Antibody mutations against a Nocardia suppressor of fused domain protein

Target sequence: MTTGVRSQNLTTDLPQEFVVSALPDQRDEAAYLLHVVADRVVVGGRGYEYGRGYINIEPLIPGSGIEFLLAWTHPYTEEGFDLYRDEHDEPALRYITLIPATRAEFEFARDRDDPLPLLELWESHETHLLDIYRSSAV

Starting antibody Fv, numbered sequentially along each chain: VH: EVKLVESGGGLVKPGGSLKLSCAASGFTFSDYSMSWVRQTPEKRLEWVATIYSRLNRSYSLDSVKGRFTFFRDNARNTLYLQMSSLRSEDTAMYFCSRRDTETYFDYWGQGTLVTVSS VL: DVLMTQTPLSLPVGLGDQASISCRSSQSLDMEFFSPKLEWYLQKPGQSPKLLIYKASNRFSGVPDRFSGSGSGTDFTLKISRVEAEDLGVYYCFQYDIGSSTFGGGTKLEIK

The predicted pose of the binder on its target:
Amino acid sequence: MTTGVRSQNLTTDLPQEFVVSALPDQRDEAAYLLHVVADRVVVGGRGYEYGRGYINIEPLIPGSGIEFLLAWTHPYTEEGFDLYRDEHDEPALRYITLIPATRAEFEFARDRDDPLPLLELWESHETHLLDIYRSSAV
Amino acid sequence: EVKLVESGGGLVKPGGSLKLSCAASGFTFSDYSMSWVRQTPEKRLEWVATIYSRLNRSYSLDSVKGRFTFFRDNARNTLYLQMSSLRSEDTAMYFCSRRDTETYFDYWGQGTLVTVSS
Amino acid sequence: DVLMTQTPLSLPVGLGDQASISCRSSQSLDMEFFSPKLEWYLQKPGQSPKLLIYKASNRFSGVPDRFSGSGSGTDFTLKISRVEAEDLGVYYCFQYDIGSSTFGGGTKLEIK
Repeated sequence: MTTGVRSQNLTTDLPQEFVVSALPDQRDEAAYLLHVVADRVVVGGRGYEYGRGYINIEPLIPGSGIEFLLAWTHPYTEEGFDLYRDEHDEPALRYITLIPATRAEFEFARDRDDPLPLLELWESHETHLLDIYRSSAV
Repeated sequence: EVKLVESGGGLVKPGGSLKLSCAASGFTFSDYSMSWVRQTPEKRLEWVATIYSRLNRSYSLDSVKGRFTFFRDNARNTLYLQMSSLRSEDTAMYFCSRRDTETYFDYWGQGTLVTVSS
Repeated sequence: DVLMTQTPLSLPVGLGDQASISCRSSQSLDMEFFSPKLEWYLQKPGQSPKLLIYKASNRFSGVPDRFSGSGSGTDFTLKISRVEAEDLGVYYCFQYDIGSSTFGGGTKLEIK
């Protein structure tokens, strides 16, 4: 289950659409997480670059461990998903995926000054990134 | 010692095909992402592709999509680049390089020359 | 794709001089919680590129302390405090992005 909100007139080169993917029965959770970032972008007028995110002092969804949203490419889609091209093969829209993560996972990436080791850890552990109520990989 | 050796370059006509290889030794090949980088006759460097070790993905330069196929054989410690529909602008020295999964290209091969000419 | 523009294209210097090379990106490379993935490489004639600086400002192991990198957002600089003959060659900046990485056009450092 994937949902998104498109933002235009940002400071970036292309319009952006923010995407959250979650389990089918977690649609409301996905919409809420997306809304948190969308409100921040609307107020600030700045788009997100990959590697930016949102960190909260407590879980964003009650009963979950999710305190962090990482802006990145989509972890499960094909190479071409993140950049939509128009009928003339020109870039027209960039998708920014918000990956829900725990505070411990955020700190794992921060301790390494790089989100890529966290993405590799998720792949190697087969972490179920669609499940907003999942256990932390660290 | 870490060593990367490219091979398979040569002279080919436009529309032709070549297969490049990069033989790796001195490290656990399956632990590292590997990349192809090319250098044009004008000395411009172009990233061509990264084949990730721990992500189930690879990425490539848009202008080579559909023409170049990238793969790795971890059992043979070898990185491959299958090129087809070659164009004159593909003329370059092709390097393979090891990407530390966190940070940078730490080792490069010597390169193999591909010349695409009528 | 992120366009990387280096200036100058050619930089003649005297030995012992300071040198400064600029790299500008078409998009911000800022990552709120992480250092920007901006790297500097030196290619000497007949050799493969060699890493100098990673994450905009960190010297790679064995790189002399006369090399320093700085910058954020769209503007990055490599400085050499006292140029030596072994520093001559072509310098490239590189932005790493999963899926779309780009080199700058190069700056040739040469003796005037």

All structures, and whether each mutation helps or harms binding, are computed predictions that no measurement has confirmed.

1. What follows from heavy-chain Tyr52 to Asp and Thr103 to Ser, with light-chain Asp97 to Asn? Prediction: the mutant ranks about level, so the starting design remains the incumbent. None of the replaced residues had a firm contact, and none of the new ones gains one. Asp52 brings its negative charge near target Glu123, with no clear net cost.

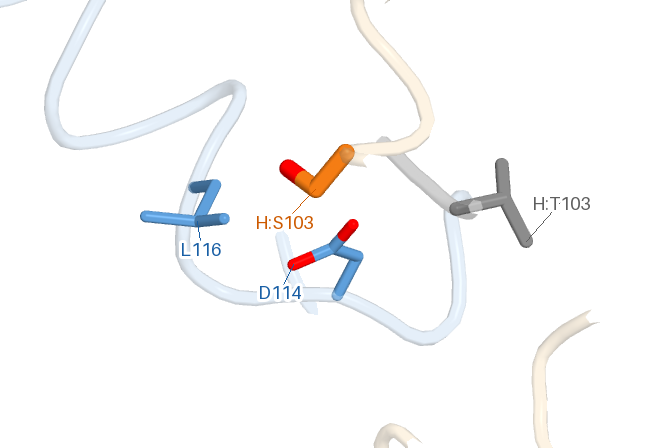
Heavy-chain Thr103 to Ser near target Asp114 and Leu116, with the old side chain gray, the new one orange and target residues blue. The close-ups each come from a single predicted structure, whose polar contacts are dashed; the discussion ignores those that don't recur across predictions.

2. How do heavy-chain Leu55 to Trp and Ser58 to Gln fare alongside light-chain Met31 to Phe? Prediction: they rank lower and are dropped. Met31 lay against target Gly51, Trp72 and Pro115, whereas Phe31 only grazes the target, perhaps because a rigid ring fits poorly. Trp55 keeps target Leu119 but trades Glu120 for Trp72 and Glu123. Position 58 stays peripheral.

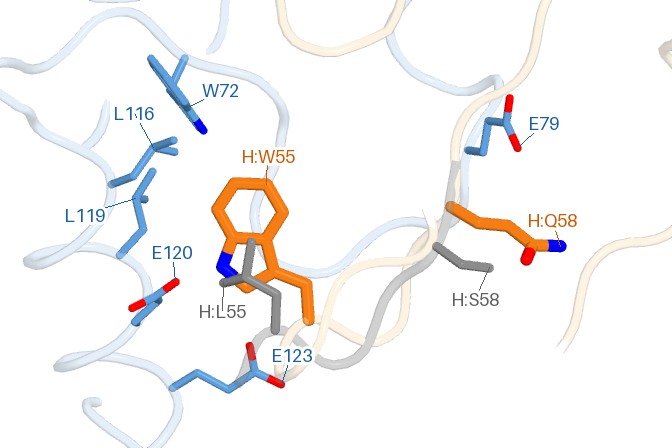
Heavy-chain Leu55 to Trp and Ser58 to Gln, with target Trp72, Glu79, Leu119, Glu120 and Glu123.

3. What about heavy-chain Arg54 to Ser, with light-chain Asp30 to Tyr and Phe33 to His? Prediction: the mutant is far inferior by the score and is discarded, with no reliable binding arrangement found. Phe33, in CDR-L1, occupied a largely hydrophobic site formed by target Gly53, Ile55, Phe68, Phe106 and Arg110. Polar histidine probably suits it badly, though the other mutations may contribute.

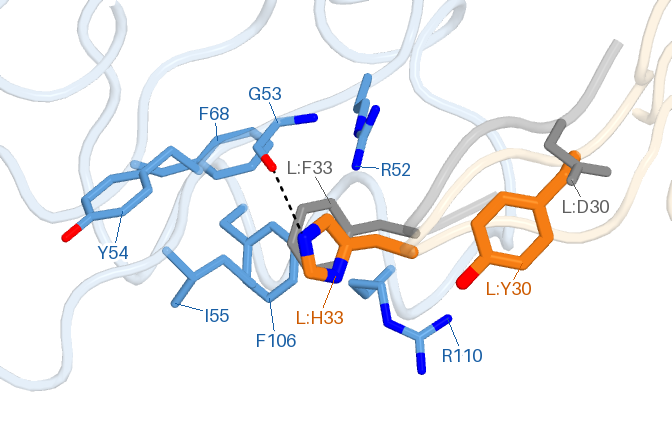
Light-chain Phe33 to His and Asp30 to Tyr, with target Arg52, Ile55, Phe68, Phe106 and Arg110.

4. What happens with heavy-chain Arg57 to Asn and Thr103 to His, plus light-chain Phe33 to Asp? Prediction: this ranks far lower, cannot be placed dependably on the target, and is dropped. Burying a charge in the site of Phe33 should be costly. The mutant also removes Arg57, which hydrogen-bonded to the target backbone at His74 and Thr77.

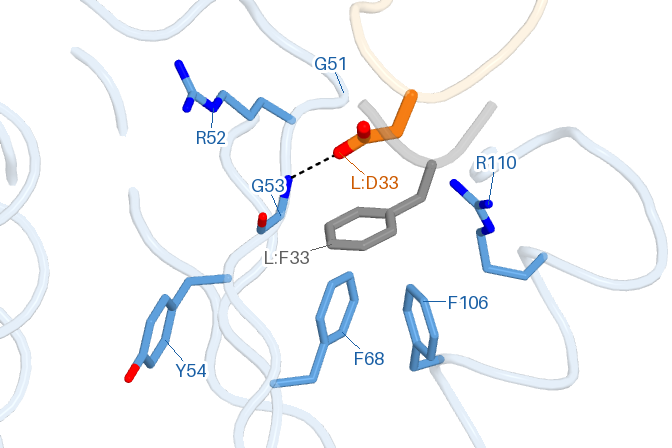
Light-chain Phe33 to Asp, with target Gly53, Phe68, Phe106 and Arg110.

5. Where does heavy-chain Thr103 to Tyr rank when joined by light-chain Met31 to Asn and Asp97 to Asn? Prediction: far higher, and all three mutations enter the new incumbent. Tyr103 reaches from CDR-H3 to target Asp114, where threonine made no lasting contact. Asn31 exchanges methionine's packing for a hydrogen bond to the target's Gly51 backbone. Asn97 touches only lightly, but removes a negative charge near target Glu49. Each may help.

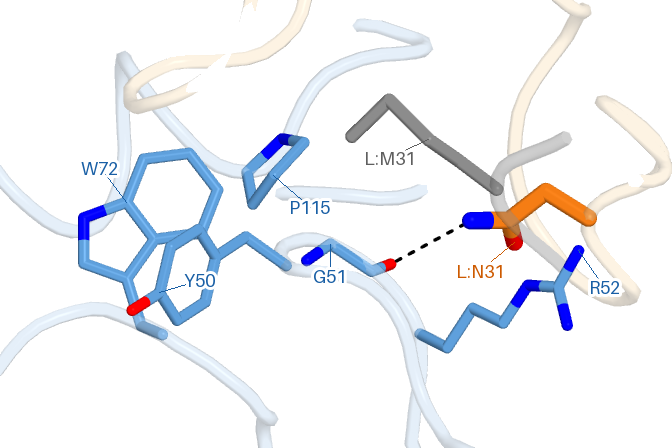
Light-chain Met31 to Asn, with target Tyr50, Gly51, Arg52, Trp72 and Pro115.

6. What comes of light-chain Gln27 to Tyr, Ser28 to Trp and Lys55 to Asn? Prediction: the mutant is inferior by the score, and the incumbent stays. Tyr27 adds contacts with target Gly47 and Glu49, and Trp28 with Arg46. However, Asn55 loses lysine's salt bridge to target Asp113, and light-chain Lys37 loses its bridge to Asp114. Charge pairing here may matter more than the added packing.

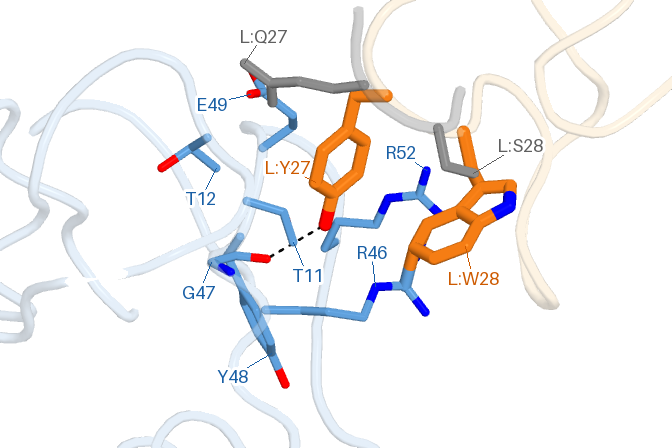
Light-chain Gln27 to Tyr and Ser28 to Trp, with target Thr12, Arg46, Gly47, Glu49 and Arg52.

7. How does heavy-chain Arg54 to Lys do with light-chain Gly99 to Thr and Ser100 to Arg? Prediction: it ranks higher and becomes the incumbent. Lys54 rests on target Glu120 as arginine did. Both CDR-L3 positions previously lacked stable contacts. Now Thr99 meets target Tyr50, and Arg100 lies against target Arg94 despite their like charges. The broader contact plausibly explains the gain.

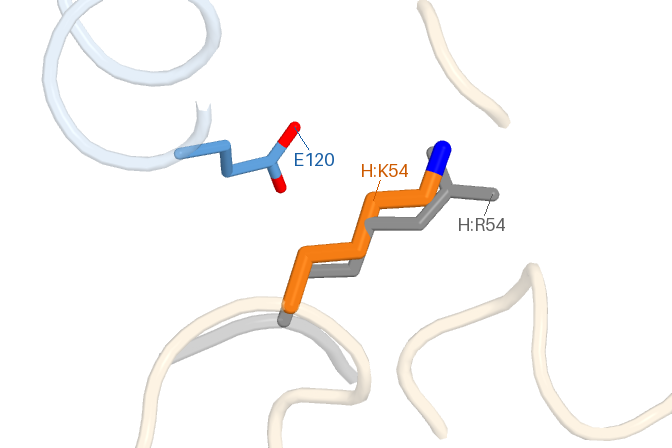
Heavy-chain Arg54 to Lys, with target Glu120.

8. What is the effect of heavy-chain Arg57 to Lys and Ser58 to Ile, with light-chain Phe60 to Ala? Prediction: a lower rank, so none is kept. Lys57 gains a salt bridge to target Asp82 and keeps the backbone hydrogen bond to His74, but loses those to Pro75 and Thr77. Heavy-chain Tyr59, Ser60 and Lys65 all lose interactions with target Glu79, a possible cause. Ile58 hardly touches the target, and light-chain position 60 has no steady contact either way.

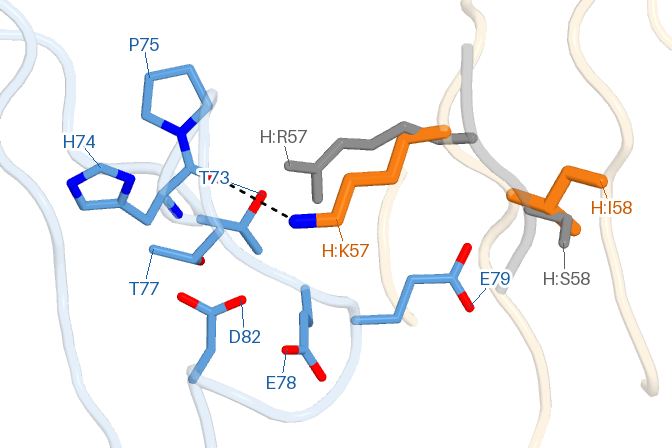
Heavy-chain Arg57 to Lys and Ser58 to Ile, with target His74, Pro75, Thr77, Glu79 and Asp82.

9. And heavy-chain Asn56 to Arg and Arg57 to Lys, with light-chain Tyr96 to Phe? Prediction: this mutant is superior by the score and takes over as incumbent. Arg56 forms a salt bridge with target Glu123, replacing a backbone hydrogen bond. Lys57 again pairs with target Asp82, now bonding to both His74 and Thr77 while the Glu79 contacts survive. Phe96 settles against target Leu116, which tyrosine only brushed. Lys57 thus appears in both a lower-ranked and a higher-ranked mutant, so its partners seem to matter.

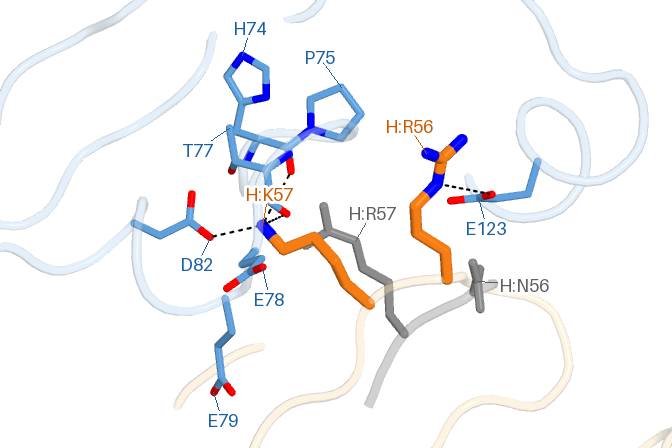
Heavy-chain Arg57 to Lys and Asn56 to Arg, with target His74, Thr77, Glu79, Asp82 and Glu123.

10. What do light-chain Asp30 to Ile, Phe34 to Tyr and Ser35 to Asn produce? Prediction: a far lower rank, leaving the incumbent in place. Tyr34 keeps target Asp113, Asp114 and Pro115 but loses Ala109 and Arg110, suggesting little room for its hydroxyl. Asn35 lacks serine's side-chain hydrogen bond to Asp113. Ile30 retains the backbone bond to target Arg52.

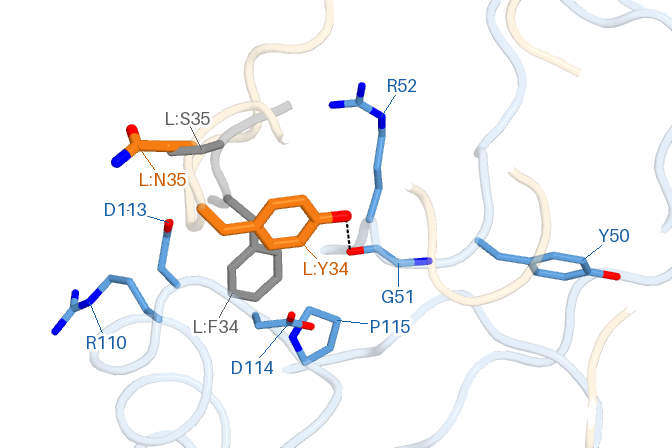
Light-chain Phe34 to Tyr and Ser35 to Asn, with target Arg110, Asp113, Asp114 and Pro115.

11. How do heavy-chain Arg56 to Pro and light-chain Phe34 to Ile and Asn97 to Asp compare? Prediction: they are far inferior by the score and are set aside. Proline cannot keep the salt bridge to target Glu123. Ile34, like Tyr34, misses target Ala109 and Arg110, so hydrophobicity alone seems insufficient. Asp97 loses the hydrogen bond that Asn97 makes to target Glu49 in the incumbent.

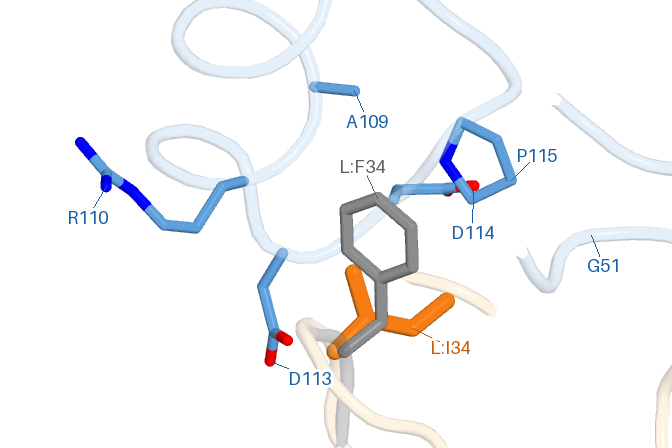
Light-chain Phe34 to Ile, with target Ala109, Arg110, Asp113, Asp114 and Pro115.

12. What results from heavy-chain Lys54 to Leu and Tyr59 to Val, with light-chain Lys37 to Asp? Prediction: the mutant ranks far lower and is not kept. Asp37 turns a salt bridge with target Asp114 into likely repulsion. Val59 loses tyrosine's hydrogen bond to target Thr73 and its packing on Thr73 and Glu79. Leu54 touches target Glu120 and Glu123 but offers them no opposite charge.

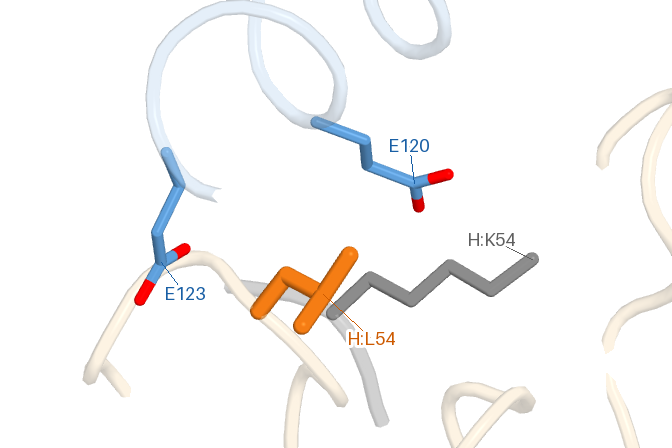
Heavy-chain Lys54 to Leu, with target Glu120 and Glu123.

13. Where do heavy-chain Leu55 to Ile and light-chain Ser28 to Phe and Ile98 to Asn land? Prediction: they rank far lower, and the incumbent stands. Ile55 keeps leucine's contacts and adds target Leu116, so the trouble probably lies elsewhere. Phe28 meets target Arg46 but loses the backbone bond to Arg52. Asn98 gains a hydrogen bond to target Asp114 but leaves Tyr50, placing a polar group against Trp72.

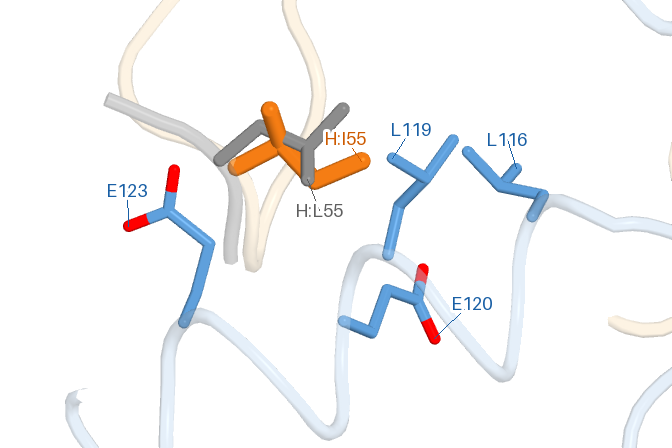
Heavy-chain Leu55 to Ile, with target Leu116, Leu119, Glu120 and Glu123.

14. What about light-chain Asp30 to Val, Phe33 to Tyr and Phe34 to Asn? Prediction: the mutant is far inferior by the score and is dropped. Tyr33 leaves target Gly53, Ile55 and Phe68 for the surface Phe34 had covered, while Asn34 makes no lasting contact. One ring apparently cannot do the work of both. Val30 also loses the backbone bond to target Arg52.

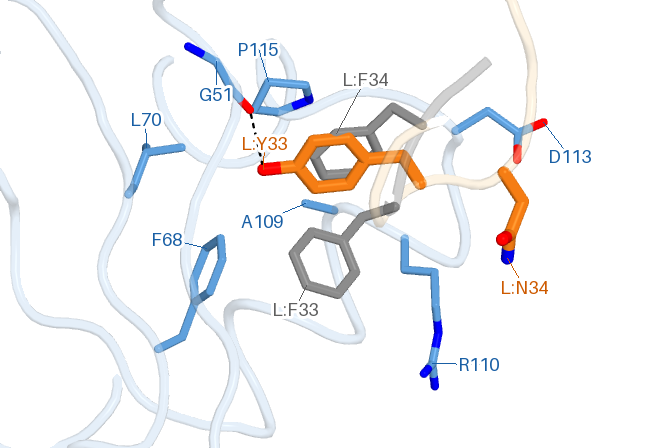
Light-chain Phe33 to Tyr and Phe34 to Asn, with target Gly51, Phe68, Ala109, Arg110 and Pro115.

The best design is mutant 9, which also carries the mutations of mutants 5 and 7. It ranks far higher than the start, and its interface is predicted with confidence.

Final sequence: VH: EVKLVESGGGLVKPGGSLKLSCAASGFTFSDYSMSWVRQTPEKRLEWVATIYSKLRKSYSLDSVKGRFTFFRDNARNTLYLQMSSLRSEDTAMYFCSRRDTEYYFDYWGQGTLVTVSS VL: DVLMTQTPLSLPVGLGDQASISCRSSQSLDNEFFSPKLEWYLQKPGQSPKLLIYKASNRFSGVPDRFSGSGSGTDFTLKISRVEAEDLGVYYCFQFNITRSTFGGGTKLEIK

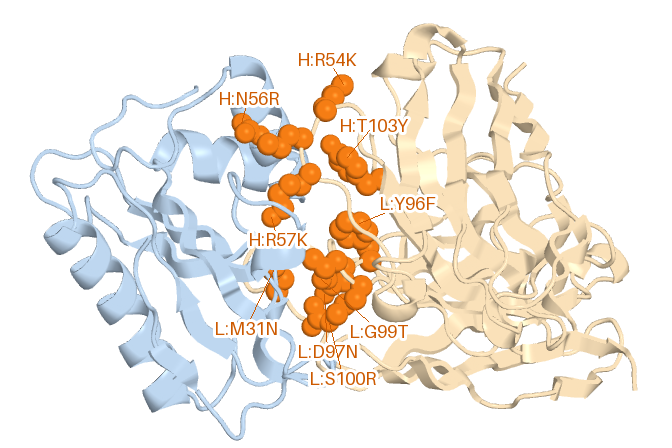
The whole final complex, with the target pale blue, the antibody pale orange and side chains that differ from the start as orange spheres.

What does this target want from a binder? Because mutations came in groups, individual contributions are inferences. The predictions favor phenylalanine at light-chain 33, against target Ile55, Phe68 and Phe106, and at light-chain 34, between Ala109 and Pro115. They also favor nonpolar light-chain Phe96 against target Leu116 and Ile98 against Tyr50 and Trp72.

Around these, the predictions favor positive charges facing acidic target residues: light-chain Lys37 and Lys55 at Asp114 and Asp113, and heavy-chain Lys54, Arg56 and Lys57 at Glu120, Glu123 and Asp82. Light-chain Arg100 also pairs with target Asp13 and Glu49 in the final model. Hydrogen bonds come from light-chain Asn31, Ser35 and Asn97, while heavy-chain Tyr59 and Tyr103 reach target Thr73 and Asp114.

The predictions argue against replacing either CDR-L1 phenylalanine, even with tyrosine, against putting a negative charge beside target Asp114, and against trading established salt bridges for extra bulk.